# Substitutions in a minibinder against FMN reductase

The binder covers a surface of Pseudomonas putida FMN reductase (NADPH) that runs from a patch of polar and basic residues, across a proline-rich loop, to the C-terminal helix and tail. All structures here are computed, and every verdict on binding comes from a prediction about the interface rather than a measurement.

Target sequence: MLVVSIGGSPSLRSRSGVLLERSRQWLQDRGVEVVTFQVRDFPAEDLLHARFDSPHVQHFQQLVAQADGLIVSTPVYKASFSGALKTLLDLLPERALAHKIVLPIATGGSIAHMLAVDYALKPVLSALKAQETLQGIFADDSQVAYAEGTKPAQLVQALEERLHDSLETFHVALARRPRPVAPGVLNERLISARWSI

Starting binder, 68 residues in three helices: QSIFEEIRDTFEMYAQQGDRPNMEELLRLLRRQYRESLRRFGNSRFNRRLRALIRDAERMYREWLRRQ

Modelled complex:
């Protein structure tokens, strides 16, 4: 079971990054392999100039192609997901998310930005043919505290519970994905379709 | 969803899962069906769609091989 996680923040330190790392740990503890891509780690010119064939972009495309699911975590910028995230998603091939489960995560300064996921990001994921895009999580910045000294990053209890429930839903959805039909069964259906009116 | 769309989607799932045996078996079966249907019915609309599907599956298989 492979999950690709995508960090949409251009910043080294972000609340969306805290949620992404918590999600990675939760999945890893349950035997799920997680590979993380941060938009800030790509050469900026690869993203800006749409360098589909760069080694960094090809590696990203390869891991996404192998993945069973994705977690996409982004700050809310200007009532939307980050522009840096969009430049990376634009480099995925047609149908890149076919047969995959996607969990969106967004963080921002106000609950009024909750719609950023529903109106901006989810249509992009649908255009890439995601099999299922889960409701996802919006977190207010006040619900996430960064690590300080020996104190680890903290989520308020209500957010902790929502994150765990969403990750459980994601984990179940990964397991219940349709198994592919055997070639012989498809052949029988093709023969049947040939003779139907 | 047509049978052609179903077969294409299932072939994509085989490729995503790295299931080389099922990709190869499905291609073998599709090519066999195309040859038999072409012999019986000529270049019908069904056979043109089936040929297009086989070309799509062959392209997906070649792309998968390059990633190995």
């Amino acid at each position: 079971m492979l999950v690709v996680s995508i960090g949409g923040s251009p910043s080294l330190r972000s609340r969306s990054g805290v949620l992404l790392e918590r999600s990675r740990q939760w999945l890893q503890d349950r035997g799920v392999e997680v590979v993380t891509f941060q938009v800030r780690d790509f050469p900026a010119e690869d993203l800006l100039h749409a360098r589909f064939d760069s080694p960094h972009v090809q590696h990203f495309q390869q891991l996404v192609a192998q993945a069973d699911g994705l977690i996409v975590s982004t700050p809310v910028y200007k009532a939307s997901f980050s522009g840096a995230l969009k430049t990376l998603l634009d480099l995925l091939p047609e149908r890149a998310l076919a047969h995959k489960i996607v969990l969106p995560i967004a963080t921002g300064g106000s609950i009024a930005h909750m719609l950023a996921v529903d109106y901006a990001l989810k249509p992009v994921l649908s255009a890439l043919k995601a099999q299922e895009t889960l409701q996802g999580i919006f977190a207010d910045d006040s619900q996430v505290a960064y690590a300080e000294g020996t104190k680890p990053a903290q989520l308020v209890q209500a957010l902790e519970e929502r994150l765990h429930d969403s990750l459980e839903t994601f984990h179940v959805a990964l397991a219940r994905r349709p198994r592919p039909v055997a070639p012989g069964v498809l052949n029988e259906r093709l023969i049947s379709a040939r003779w139907s009116i | 969803q047509s049978i052609f769309e179903e077969i294409r989607d299932t072939f994509e799932m085989y490729a995503q899962q790295g299931d080389r045996p099922n990709m190869e078996e499905l291609l073998r079966l599709l090519r066999r069906q195309y040859r038999e249907s072409l012999r019986r019915f000529g270049n019908s609309r069904f056979n043109r769609r089936l040929r297009a599907l086989i070309r799509d599956a062959e392209r997906m298989y070649r792309e998968w091989l390059r990633r190995q």

The binder's first helix reaches from target R95 and H99 in the polar patch, past P180 in the loop, to L186 and L190 in the terminal helix. Its second helix covers target P183 and N187, and its third meets L190 and R194. Each trial modifies the current lead, which at first is this starting design.

Trial 1. D9Y, in the first helix, leaves predicted binding about the same. Aspartate forms a salt bridge with target R95 and a backbone hydrogen bond with H99, while tyrosine keeps only the packing against H99. New contacts from binder M13 and Q16 may compensate. The substitution is not kept.

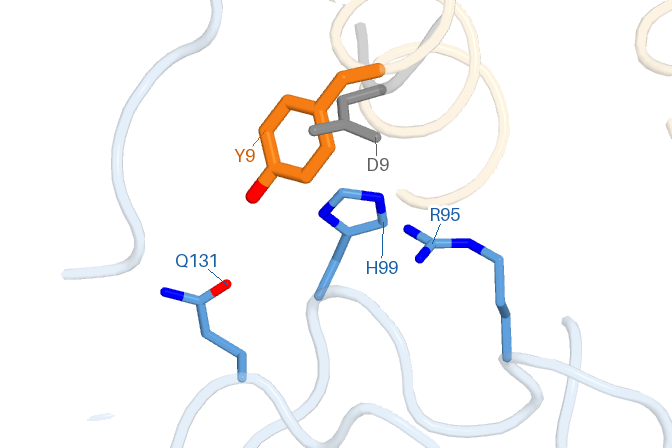
D9Y beside target R95, H99 and Q131, with the old side chain gray, the new one orange and target residues blue. Throughout, dashed lines are the polar contacts of just the one model drawn; the text counts only contacts that most of the models share.

Trial 2. With D9S+T10I+F46W, computed binding goes down, and the set is dropped. Serine loses the salt bridge to target R95 and the packing on H99. Isoleucine meets target P180 and L186 as threonine did, and tryptophan, in the third helix, adds target A193. The losses at binder position 9 could contribute, but the effects cannot be separated.

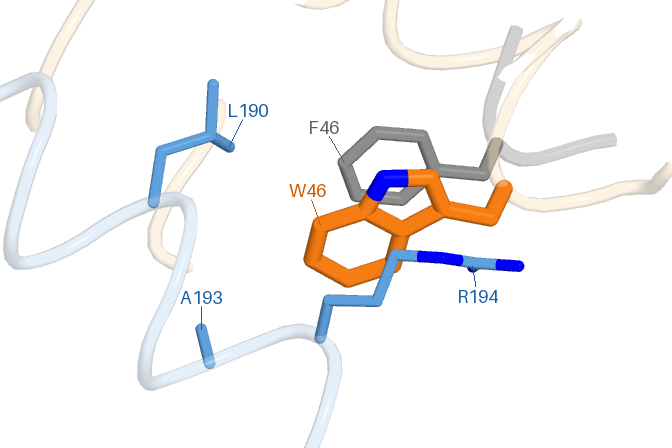
F46W with target L190, A193 and R194.

Trial 3. P21A makes no appreciable difference to the modelled interface and is set aside. Neither proline nor alanine at this second-helix position touches the target consistently, which fits a neutral result.

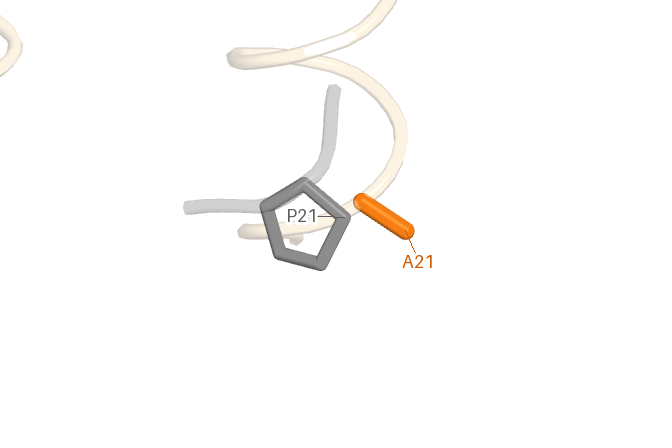
P21A, with no target residue near enough to be drawn.

Trial 4. Predicted binding is weaker with L26F+F46Y, so the starting design stays. Phenylalanine, in the second helix, lies against target P183 and L186 just as leucine did. Tyrosine adds a hydrogen bond to the backbone of target L190 and reaches I197, but binder E6 and Q17 lose packing elsewhere. Local gains need not improve the whole interface.

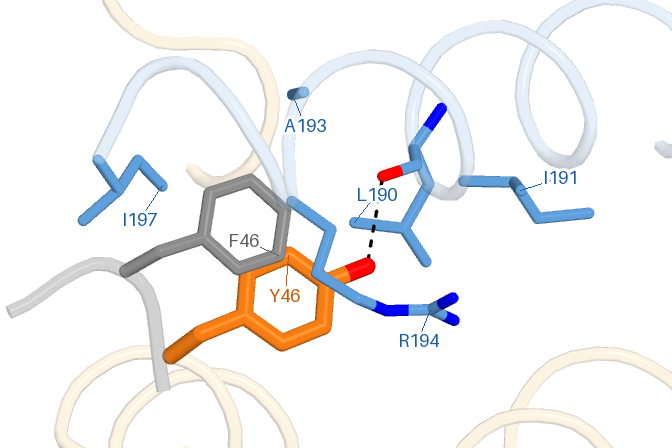
F46Y among target L190, I191, A193, R194 and I197.

Trial 5. Q17F, in the first helix, holds computed binding roughly level and is not adopted. The ring retains glutamine's contact with target P180 and adds R177. Meanwhile binder Q16 exchanges a hydrogen bond to target D68 for one to K100, and binder R40 leaves target W195, so gains and losses may cancel.

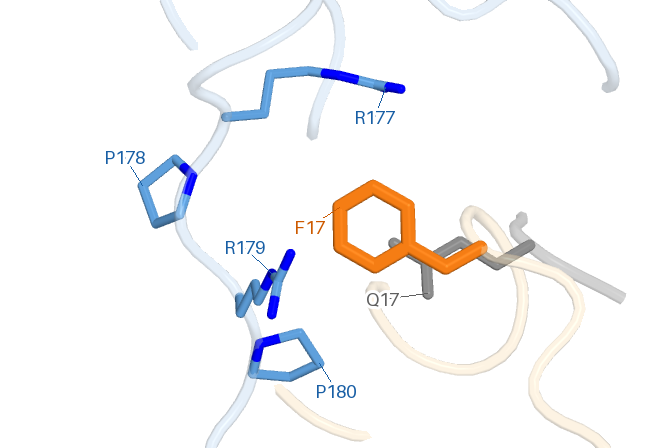
Q17F beside the target loop from R177 to P180.

Trial 6. With I7Y+S44Q+F46W, the modelled interface improves, and this design becomes the current lead. Tyrosine preserves isoleucine's packing against target L186 and L190 while adding hydrogen bonds to the backbone of L186 and N187. Tryptophan extends phenylalanine's contacts to target A193 and I197, and binder position 44 has no lasting contact before or after. A ring bearing a hydroxyl plausibly suits both the leucines and the nearby backbone, though Y7 is not tested alone.

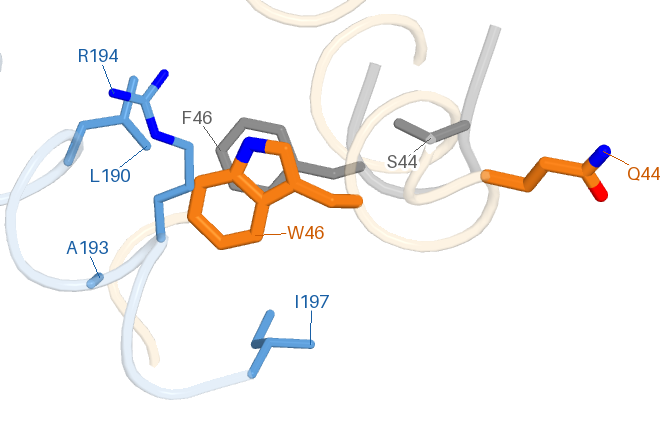
F46W and S44Q, with target L190, A193, R194 and I197.

Trial 7. I3F+Q16N, both in the first helix, weakens predicted binding and is discarded. Phenylalanine stays on target L190 and A193 but loses isoleucine's contact with R189. Asparagine, one carbon shorter than glutamine, gives up the hydrogen bond to the backbone of target A67 and only grazes the polar patch.

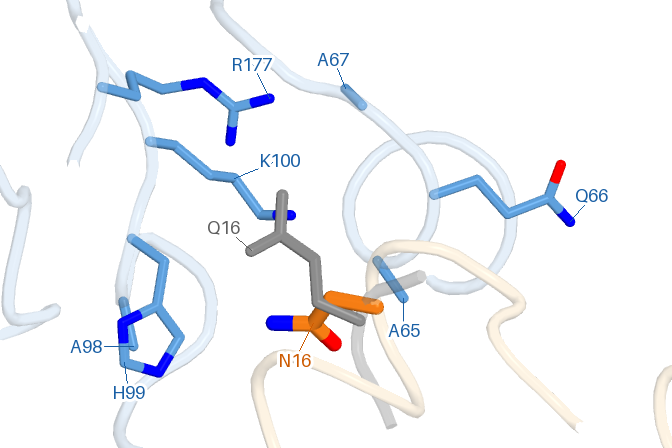
Q16N near target A65, Q66, A67, H99 and K100.

Trial 8. Q16N alone leaves computed binding essentially unchanged and is not kept. The hydrogen bond to target A67 disappears again, so it seems dispensable. By comparison, the previous decline probably comes from I3F, either alone or in combination with Q16N.

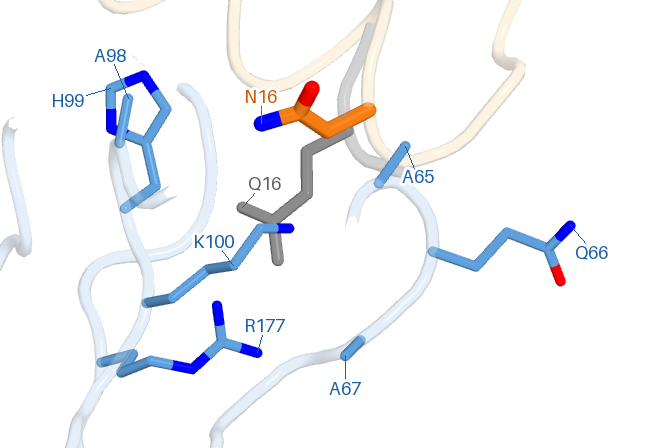
Q16N as a single substitution, with target residues including A67, A98 and H99.

Trial 9. The modelled interface deteriorates sharply with T10W+L30M+W46N, and the current lead stands. Beforehand, binder T10 rests on target L186, L30 skims target L190, and W46 covers the end of the target's terminal helix and tail. Afterwards the binder cannot be placed reliably, so there are no new contacts to read. Crowding at position 10 and lost aromatic surface at 46 are possible causes.

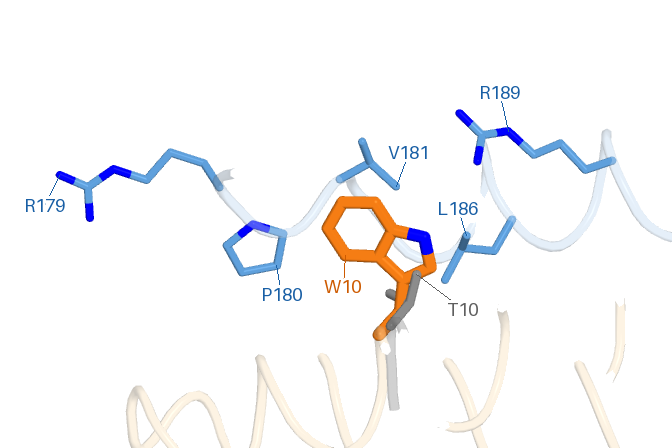
T10W with target R179, P180, V181, L186 and R189.

Trial 10. Computed binding goes up with F41H+W46R, and both are carried forward. Binder position 41, in a loop, goes from brushing target R194 to having no stable partner. Arginine trades tryptophan's broad contacts for packing against target W195, which binder F4 now also touches. Arginine often lies favorably against aromatic rings, which may explain the gain, although H41 could contribute.

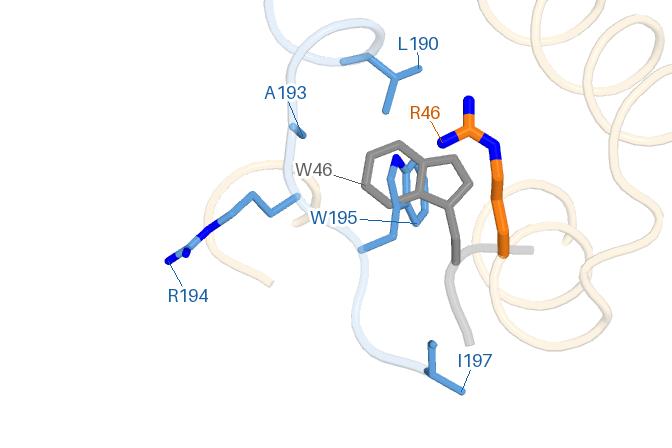
W46R with target L190, A193, R194, W195 and I197.

Trial 11. Q33R, in the second helix, gives weaker predicted binding and is rejected. Arginine keeps glutamine's packing on target L190 and I191 and adds a hydrogen bond to N187. However, binder R49 loses target W195 and binder L50 loses target L190, suggesting that the new bond is worth less than this third-helix packing.

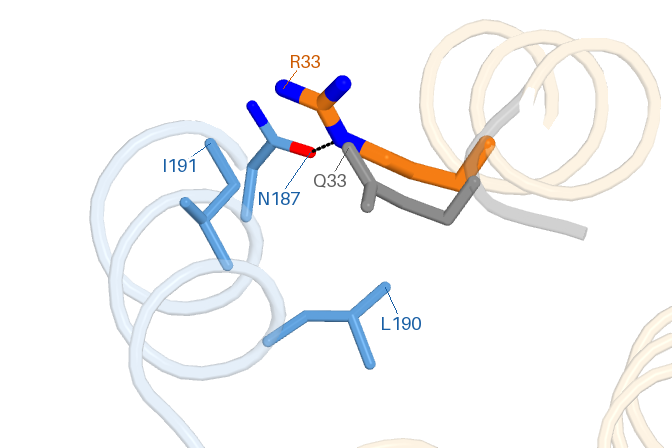
Q33R beside target N187, L190 and I191.

Trial 12. M13R lowers computed binding, leaving the current lead in place. Like methionine, this first-helix arginine lies against target H99 and P180, and it adds a hydrogen bond to the backbone of P178. Far away, binder F4, R46 and R49 all lose target W195. That loss, or a positive charge placed near the target's basic loop, may account for the decline.

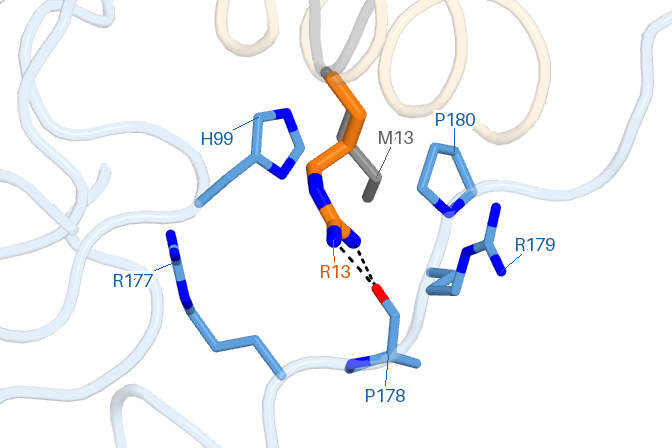
M13R with target H99 and the loop from R177 to P180.

Trial 13. Predicted binding is stronger with R49Y, which joins the current lead. Both residues pack against target W195 from the third helix, and binder F4 actually loses its contact there, so the pattern of contacts does not explain the gain. Tyrosine may fit the indole ring better, or relieve charge repulsion in an arginine-rich stretch of the binder.

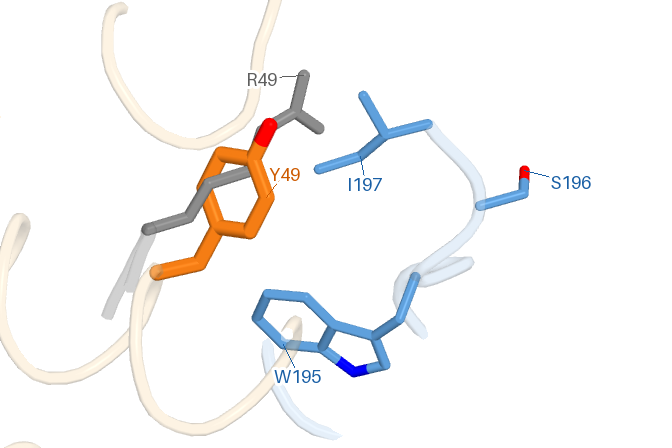
R49Y beside target W195, S196 and I197.

Trial 14. With Q17L+N22R+R46F, the modelled interface deteriorates, and none is retained. Leucine loosens glutamine's contact with target P180, while arginine at binder position 22 still meets target P183. Phenylalanine at 46 contacts target L190, R194 and I197 instead of W195, and binder Y7 loses its hydrogen bond to target L186. Any of these losses could matter.

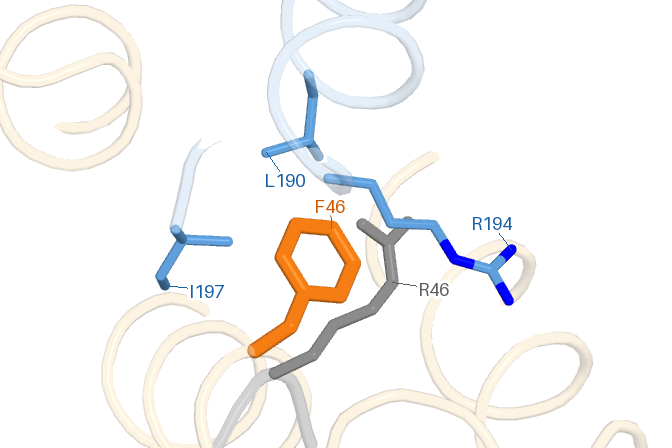
R46F with target L190, R194 and I197, the old binder laid onto the new pose.

Trial 15. E12T+Q16I sends computed binding down steeply and is discarded. In the current lead, E12 forms a salt bridge with target R95 and a hydrogen bond with H99, while binder Q16 sits loosely against the polar patch. The variant yields no trustworthy binding arrangement. Losing the glutamate is a plausible cause, though two beta-branched residues may also destabilize the first helix.

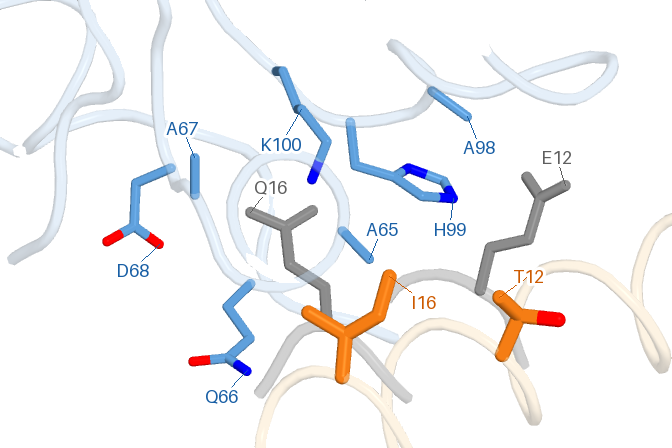
E12T and Q16I, with target residues including A67, D68, H99 and K100.

Trial 16. R46N makes predicted binding weaker, so arginine stays. The short amide loses the packing against target W195 and only brushes R194 and I197, while binder Y7 loses its hydrogen bond to target L186. This single substitution supports the idea that position 46 benefits from enough length to engage the tail.

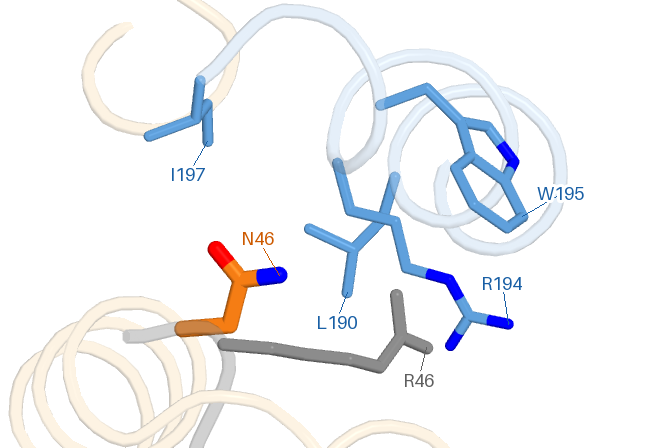
R46N with target L190, R194, W195 and I197.

The best design overall comes from trial 13 and carries I7Y+F41H+S44Q+F46R+R49Y relative to the start. Its predicted binding is far stronger than the starting design's, and its interface is modelled with moderate confidence.

Final binder: QSIFEEYRDTFEMYAQQGDRPNMEELLRLLRRQYRESLRRHGNQRRNRYLRALIRDAERMYREWLRRQ

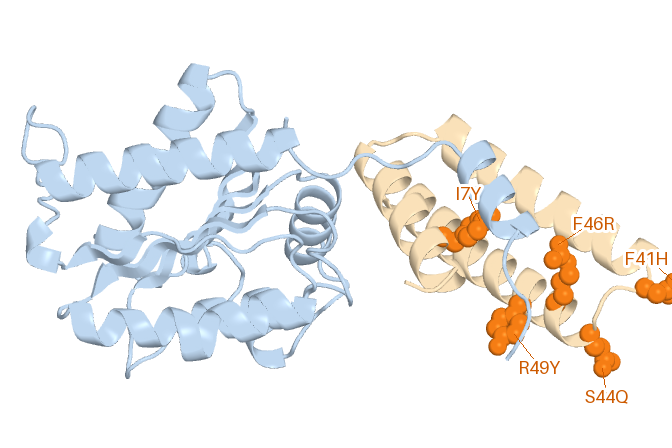
The whole final complex, with the target pale blue, the binder pale orange and side chains that differ from the start as orange spheres.

The predictions favor a binder that covers target L186 and L190 with nonpolar surface while also engaging W195. Binder I3, Y7, T10, Q33 and L50 pack against those leucines, with Y7 adding a hydrogen bond to the target backbone. At target W195, the preferred partners are a long arginine at binder position 46 and an aromatic tyrosine at 49, both supported by single substitutions. Y7, H41 and Q44 arrive in groups, so their individual value is less certain.

Across the target's proline-rich stretch, the favored design retains M13 and Y14, with L26 and L29 against target P183. At target R95 and H99 it offers the acidic D9 and E12, although position 9 tolerates tyrosine. The predictions disfavor arginine at binder positions 13 and 33, despite the added hydrogen bonds, and asparagine at 46. Less directly, they caution against bulky rings at 3 or 10 and against replacing E12 and Q16 together with beta-branched residues.